# A minibinder for the DUF218 domain-containing protein from Palleronia

Target sequence: MSSECPRSTTSRAERVLVVLGAAVWAEGAPSPTLRRRCAAAAVLWHEGGFDAVIPSGGVGKHPPAEADVMTDLLIAAGVPESAIRPERHATRTIETAQNVARMVPPYARITAVSDRYHLTRIWVAFQTEGLSVQLASAHRSIPAPRRSVTAKAWAREVVGNVAYLVGWVRSARGRGR

Starting minibinder: SAEAEFKAYYEALENYLLNMDPATFTAEQLREVIRDFRRKVKKLSKESREDYEEEFGLLLAEVLFDVAEAA

Predicted complex (target, then binder):
């Protein structure tokens, strides 16, 4: 009666596109970062091969939840509403991974869309939750890594960029405006 | 409005920074971009200024990845 043949690996890994949230500004306006991430996710969706899109992000500084703003952006970019499964509660990357783990079938193949400065944290979070994840950057492709040299060089680049930005932020805050 | 004018400025800045040739982008140009942004963002309300300052930091992070990749 209920024994459908689980052929064709529909068992074949469901392919899920996760879009990491970013700031929502006053009156529900998406920040430029949020807009760029959703635009990139829509491009990936239209290239084909995904079964669902999970915009992930709860309420930050301003309502509504980032996932709801992203849903509107994705619909406007032609992603069918029936394919969109918003995750409205995560406010941290690890929470996104935890919540997505509960939303997808086992062995789902996940692509996570964000920006390069965020991708290492995303990978760690998803690995911590036992999820296989491919990473995508909204602006540029992730550089092809060379094993040990690339990992070390990449870590150094991230640290250097953060230090530079911290200096900028301190300068912006410490000087008379 | 000051908000609308700044929004247009920021969109142009974002487009420029994400599409310029990073191999030719210099530290002097970065300092000029930061100085110009800081001067202009002061015209906004405190809340808008803080939102744009955070966003600009994220934009610069992506630009610095581009510059580092081009080196």
């Amino acid at each position: 009666m209920s024994s459908e043949c689980p052929r064709s690996t529909t068992s074949r890994a469901e392919r899920v596109l996760v879009v990491l949230g970013a700031a929502v500004w006053a009156e529900g306006a998406p920040s430029p970062t949020l807009r760029r991430r959703c635009a990139a996710a829509a491009v990936l969706w239209h290239e084909g091969g995904f079964d669902a899109v999970i915009p992930s992000g709860g309420v930050g500084k301003h309502p509504p939840a980032e996932a709801d703003v992203m849903t509107d952006l994705l619909i406007a970019a032609g992603v069918p509403e029936s394919a969109i499964r918003p995750e409205r509660h995560a406010t941290r990357t690890i929470e996104t991974a935890q919540n997505v783990a509960r939303m997808v079938p086992p062995y789902a193949r996940i692509t996570a869309v964000s920006d390069r400065y965020h991708l290492t944290r995303i990978w760690v979070a998803f690995q911590t939750e036992g999820l296989s994840v491919q990473l995508a950057s909204a602006h540029r492709s992730i550089p092809a890594p060379r094993r040990s040299v690339t990992a070390k060089a990449w870590a150094r680049e991230v640290v250097g960029n953060v230090a530079y930005l911290v200096g900028w932020v301190r300068s912006a805050r410490g000087r008379g405006r | 409005s000051a908000e609308a004018e700044f929004k247009a400025y920021y969109e142009a800045l974002e487009n420029y920074l994400l599409n310029m040739d990073p191999a030719t982008f210099t530290a002097e140009q970065l300092r000029e971009v930061i100085r110009d942004f800081r001067r202009k963002v002061k015209k906004l309300s405190k809340e808008s200024r803080e939102d744009y300052e955070e966003e600009f930091g994220l934009l610069l992070a992506e630009v610095l990845f581009d510059v580092a990749e081009a080196a």

All structures and outcomes here are computed predictions, and none has been confirmed by experiment.

## Contacts near the target's R36 and W25

Is the E62M variant predicted to bind the target worse than the starting design? No, better. On binder helix 3, E62 forms a salt bridge and hydrogen bonds with the target's R116, but also lies near the like-charged D115. Methionine gives up those bonds and rests against the target's R36, D115 and Y117. As the binder shifts, its M20 and P22 reach the target's R140, while its E55 loses a salt bridge to R36. The new fit apparently outweighs the lost bonds, and E62M becomes the running best.

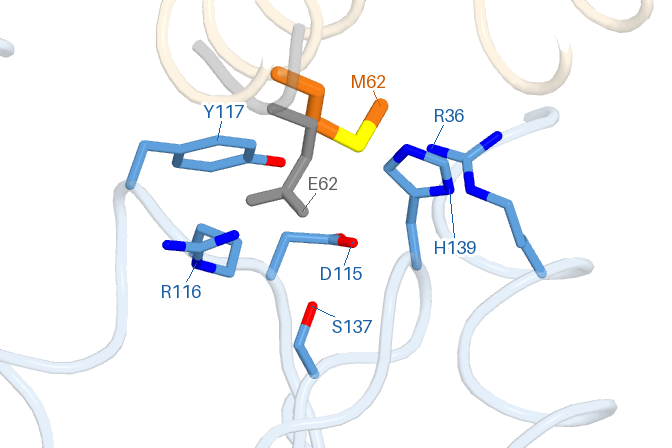
E62M beside the target's R36, D115, R116 and Y117, with the old side chain gray, the new one orange and target residues blue. The close-ups each come from a single predicted structure, whose polar contacts are dashed; the discussion ignores those that don't recur across predictions.

Is the predicted effect of L18Y on affinity positive, negative or null? Negative. On binder helix 1, leucine and tyrosine both lie against the target's R36 and H139. With tyrosine, however, the binder moves and its M20 and P22 lose touch with the target's R140, despite some new contacts elsewhere. The larger ring may be hard to accommodate, and L18 stays.

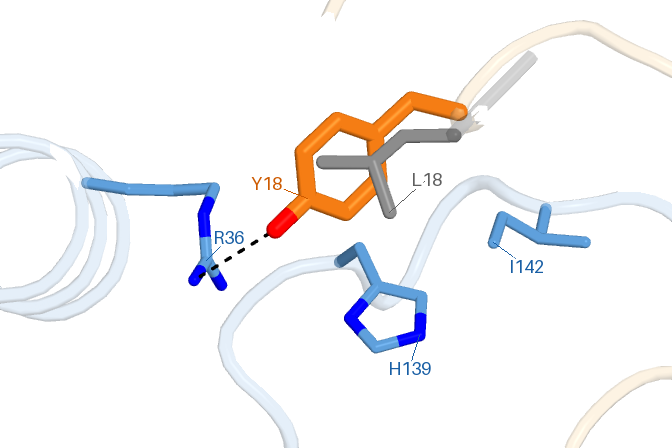
L18Y near the target's R36, H139 and I142, with the old binder overlaid on the new pose.

What does D51I do to the modelled affinity? Affinity falls sharply. D51, on binder helix 3, touches the target's W25 and forms a salt bridge with its K61. Isoleucine keeps the tryptophan contact but has no charge to offer the lysine, and the binder's E47 also loses its hydrogen bond to the target's H62. Hydrophobic contact seems a poor substitute for this polar network, so D51 stays.

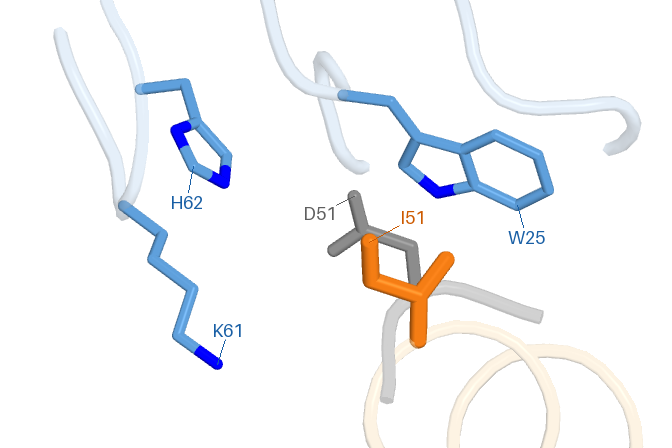
D51I with the target's W25, K61 and H62.

## The binding faces of helices 1 and 3

Would Y10Q+F65V be considered an affinity-maturing change? No, it is predicted to erode affinity severely. In the running best, Y10 on helix 1 covers the target's P32, and F65 on helix 3 nestles among the target's R116, Y117, E157, N161 and Y164. The variant has no reliable pose, so its contacts cannot be described. Losing two broad aromatic surfaces is a plausible cause, though neither swap can be blamed individually. Both rings stay.

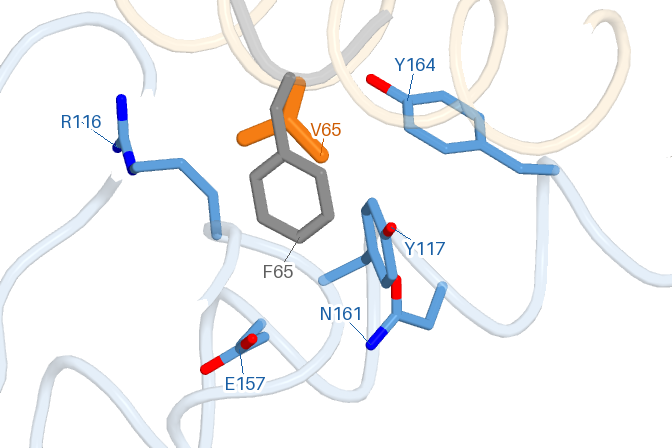
F65V near the target's R116, Y117 and Y164, with the variant overlaid on the earlier design's pose.

In terms of predicted binding, is M62D+L64K an improvement or a regression over the running best? An improvement. Aspartate retains methionine's contacts with the target's D115 and Y117, forms a salt bridge with R36 and hydrogen bonds to the backbone of R116. Further along binder helix 3, L64 touches the target's Y164, whereas K64 has no lasting partner.

The aspartate is near D115, just as the original glutamate was, so an acid is evidently acceptable here. Reaching R36, as methionine and aspartate both do, may matter more. The two swaps cannot be credited separately, and both join the running best.

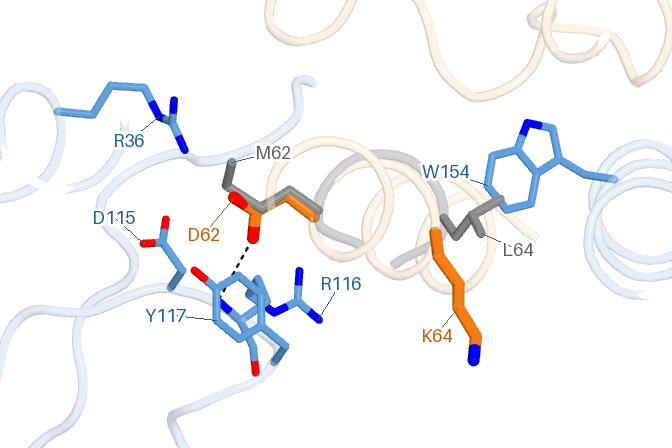
M62D+L64K with the target's R36, D115, R116 and Y117, the old binder overlaid on the new pose.

How would E55L change the binder's modelled engagement with the target? It weakens engagement greatly. E55, on binder helix 3, lies against the target's W25, P32 and T33, hydrogen bonds to both the side chain and backbone of T33, and again forms a salt bridge with R36 in the running best. Leucine's side chain can make none of those polar bonds, and the variant finds no dependable pose. This suggests that the glutamate is an anchor, and it is retained.

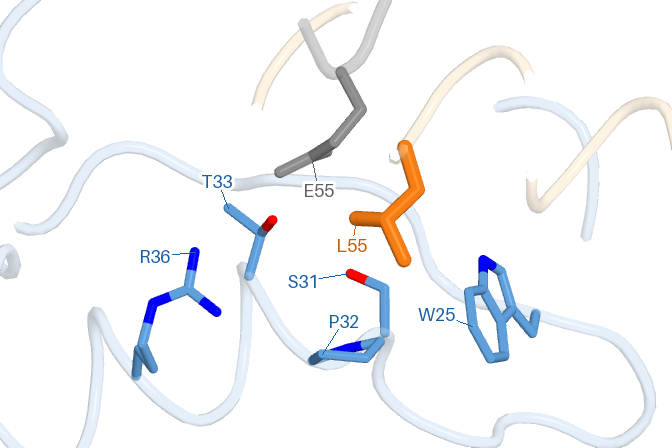
E55L among the target's W25, P32, T33 and R36.

## Helix 2 and the loop before it

Is the R31V variant expected to bind worse? Yes, worse. R31, on binder helix 2, has no consistent target contact, and valine only grazes the target's N161 in a shifted pose. The contacts do not explain the loss. One possibility is that valine, branched close to the backbone, suits a helix less well than arginine. R31 stays.

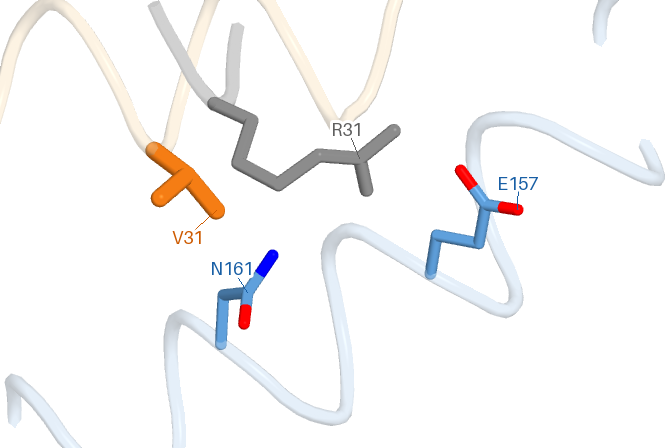
R31V near the target's E157 and N161.

Is the computed effect of R38S on affinity positive, negative or null? Null. In the starting design, this helix 2 arginine lies near the target's like-charged R175, but in the running best it has no regular partner. Serine has none either. There seems to be little to gain or lose here, and the running best is unchanged.

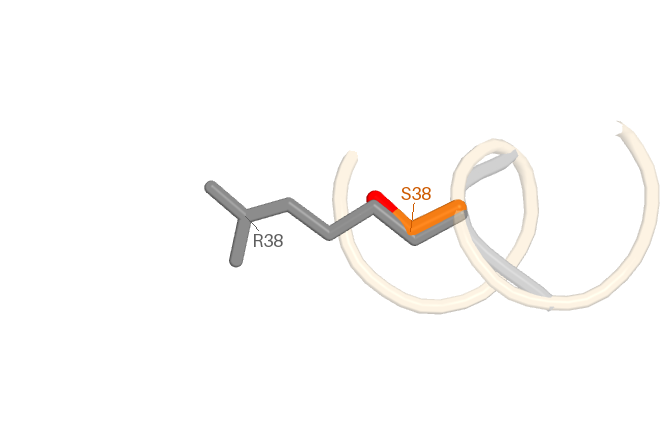
R38S, with the old binder overlaid on the new pose and no target residue close enough to draw.

What does F25S do to the predicted affinity? Affinity decreases. F25, in the binder's loop, makes no sustained target contact. Serine touches the target's W154, as do the binder's M20 and P22 in the altered pose. Meanwhile, binder L18 leaves target R36, and binder D66 loses its hydrogen bond to target H139. Phenylalanine may support a loop shape that keeps those contacts aligned, and it stays.

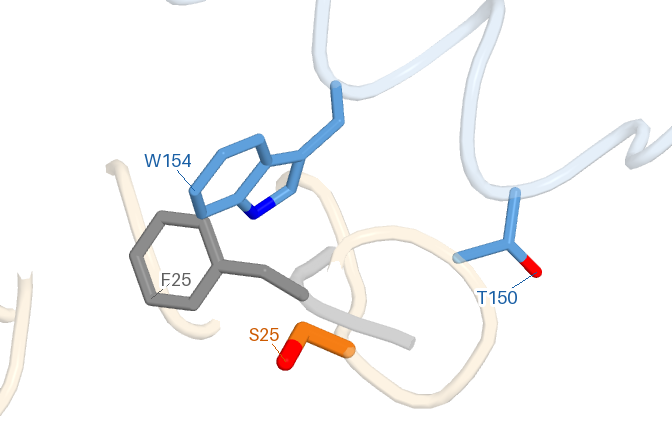
F25S beside the target's T150 and W154.

Would T26I count as an affinity-maturing change? No, it erodes the predicted affinity. This loop threonine has no stable target contact, and isoleucine merely brushes the target's N161. The binder shifts, its E50 gaining a salt bridge to the target's K61 and its D62 rearranging its hydrogen bonding with the target's R116. These exchanges give no clear reason for the decline. T26 is kept.

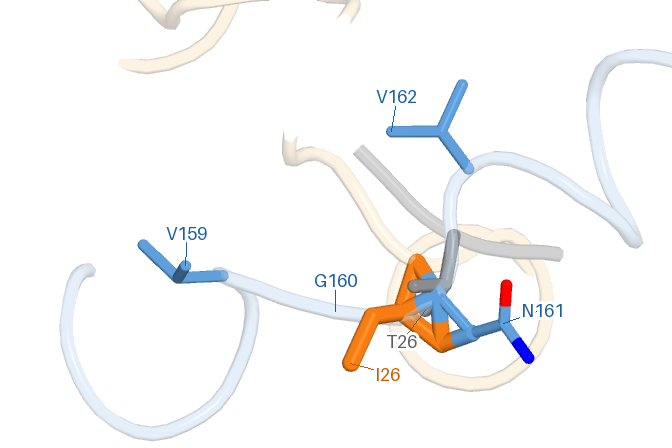
T26I near the target's V159, G160, N161 and V162, with the old binder overlaid on the new pose.

## Helix 3 and its surroundings

For modelled binding, is P22V+D51Q an improvement or a regression over the running best? A large regression. Neither proline nor valine at loop position 22 holds a target contact. Glutamine at 51 still touches the target's W25, but the salt bridge to K61 disappears, as does the bond from binder E47 to target H62. D51I loses the same bonds, which suggests that position 51 needs its charge and that polarity is not enough. P22V may also contribute, and neither swap is kept.

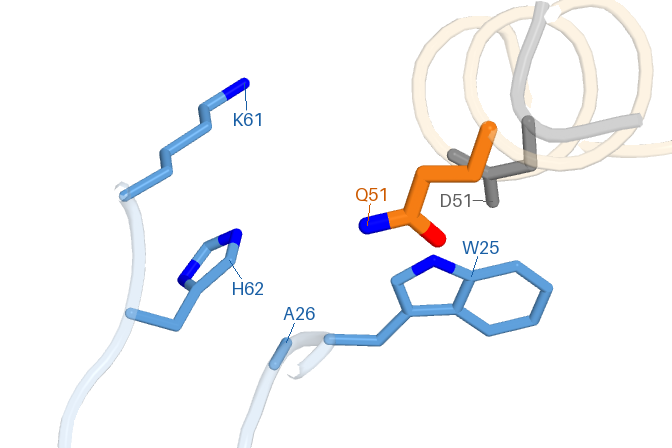
D51Q with the target's W25, A26, K61 and H62.

How would L58N+K64F change the predicted engagement? It weakens engagement sharply. Both swaps lie on binder helix 3. Asparagine keeps leucine's contact with the target's Y117 and adds a hydrogen bond to S171, while phenylalanine reaches the target's A151 and W154, which lysine does not. These additions do not account for the result. Asparagine may be a poorer partner for the tyrosine ring, or phenylalanine may draw the helix out of place. Both are dropped.

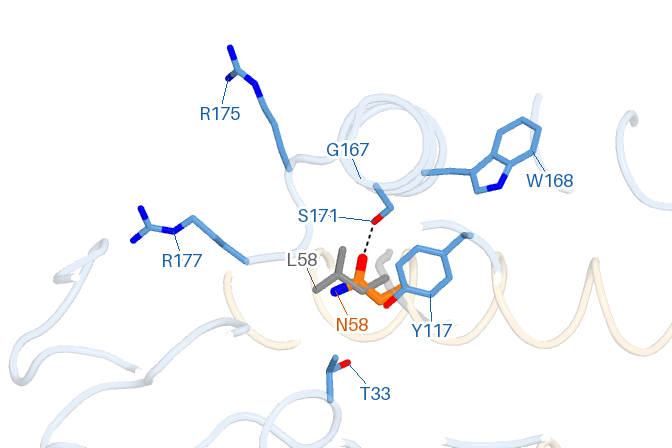
L58N with the target's T33, Y117, W168 and S171.

Is the E14F+F65Y variant predicted to bind worse? Yes, far worse. On binder helix 1, E14 forms a salt bridge with the target's R36, whereas phenylalanine can only lean against it. At binder position 65, tyrosine keeps the contact with the target's R116 but trades Y117 for E157. Either the lost charge pair or the lost aromatic contact could be responsible, and E14 and F65 both remain.

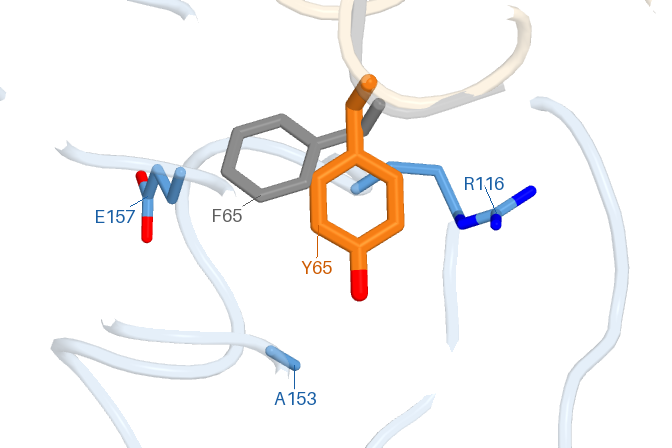
F65Y near the target's R116, A153 and E157, with the old binder overlaid on the new pose.

## The rim and the contacts along helix 1

Is the modelled effect of R31N on affinity positive, negative or null? Null. Asparagine on binder helix 2 forms a hydrogen bond to the target's N161, where arginine has no lasting contact. A bond at the rim may do little more than replace one with water. The running best keeps R31.

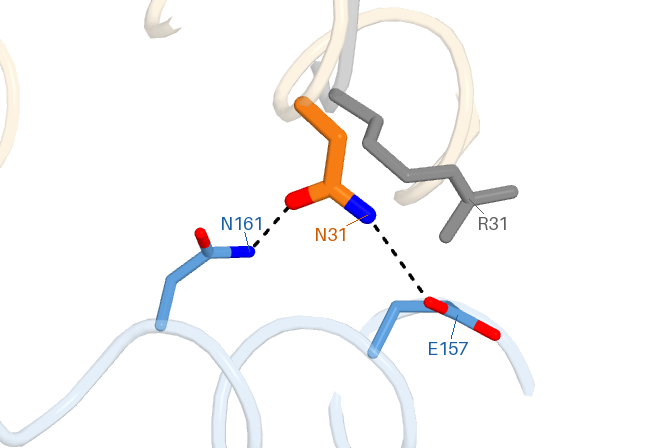
R31N beside the target's E157 and N161.

What does E14Y+L30F do to the expected affinity? Affinity drops steeply. Tyrosine at binder position 14 touches the target's R36 and hydrogen bonds to it, but the salt bridge is gone. F30, on helix 2, reaches the target's N161 and V162, which leucine does not, and the binder's loop moves against the target's W154. Both variants with an aromatic residue at 14 fare badly, hinting that R36 prefers an acid, though each carries a second swap. This pair is set aside.

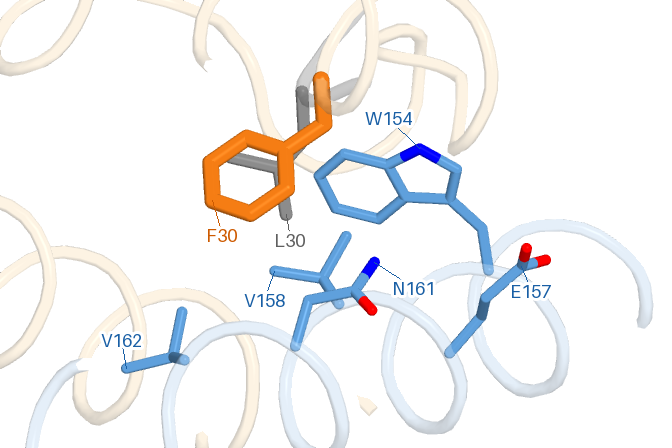
L30F with the target's W154, V158, N161 and V162.

Would L18M+L60F be considered affinity-maturing? No, it is predicted to erode affinity heavily. Methionine preserves leucine's contacts with the target's R36 and H139, including a backbone hydrogen bond to H139. On binder helix 3, F60 touches the target's L165, while L60 has no steady partner. The pose shifts, and binder D62 leaves target D115 and leans on R116. The contacts offer no clear cause, although the extra bulk may disturb how the helices sit. Both leucines stay.

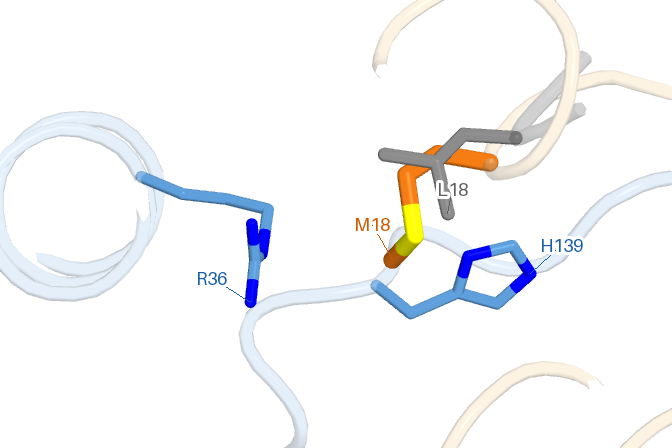
L18M beside the target's R36 and H139.

In predicted binding, is R31E+E54Q an improvement or a regression over the running best? Neither; it performs on par. These positions, on binder helices 2 and 3, have no persistent target contacts before or after, although the pose shifts. Position 31 thus appears to accept positive, neutral or negative polar side chains, with only valine faring worse. The pair is not adopted.

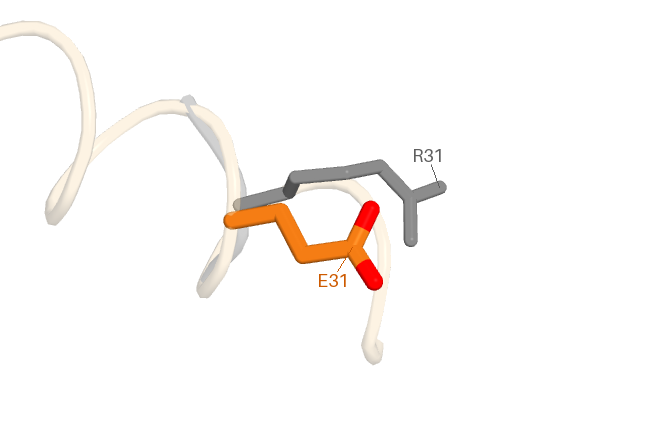
R31E, with the old binder overlaid on the new pose and no target residue close enough to draw.

## What the target wants

The best design overall is the start with E62D+L64K, reached by way of E62M. It has a confidently modelled interface and is predicted to bind far better than the starting design.

Final sequence: SAEAEFKAYYEALENYLLNMDPATFTAEQLREVIRDFRRKVKKLSKESREDYEEEFGLLLADVKFDVAEAA

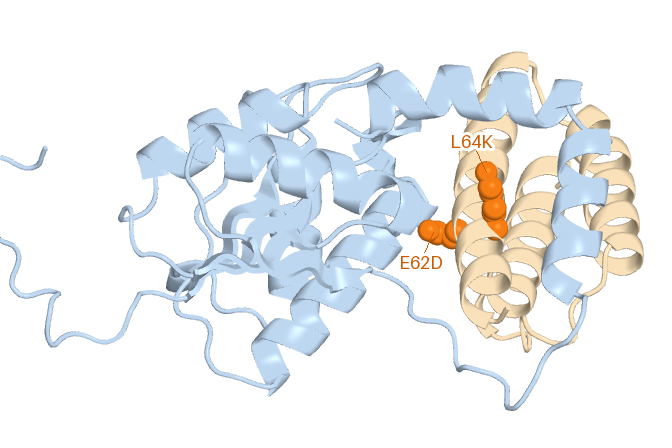
The final complex, with the target pale blue, the binder pale orange and the side chains that differ from the start as orange spheres.

The predictions favor a binder that offers acidic side chains to the target's basic ones. Binder E14, E55 and D62 surround target R36, with E55 also bonding to T33, and binder D51 pairs with target K61. Single swaps give the firmest support for E55 and D51. At the edges, binder E47, D66 and E69 meet the target's H62, H139 and R116, respectively.

Between these polar anchors, the predictions favor well-fitted nonpolar surfaces: binder Y10 on target P32, Y52 on W25, L18 against R36 and H139, and L58, A61 and F65 on Y117. The evidence for Y10, L58 and F65 comes only from paired swaps, and Y52 and A61 are untested.

The predictions disfavor neutralizing the anchoring acids, putting tyrosine at 18, and adding aromatic bulk at 30, 60 or 64, though those last three are tried only in pairs. They also favor keeping F25 and T26 in the loop, even without direct target contacts. Positions 31, 38 and 54 tolerate the polar swaps tried, but extra contacts at the rim bring no predicted gain in affinity.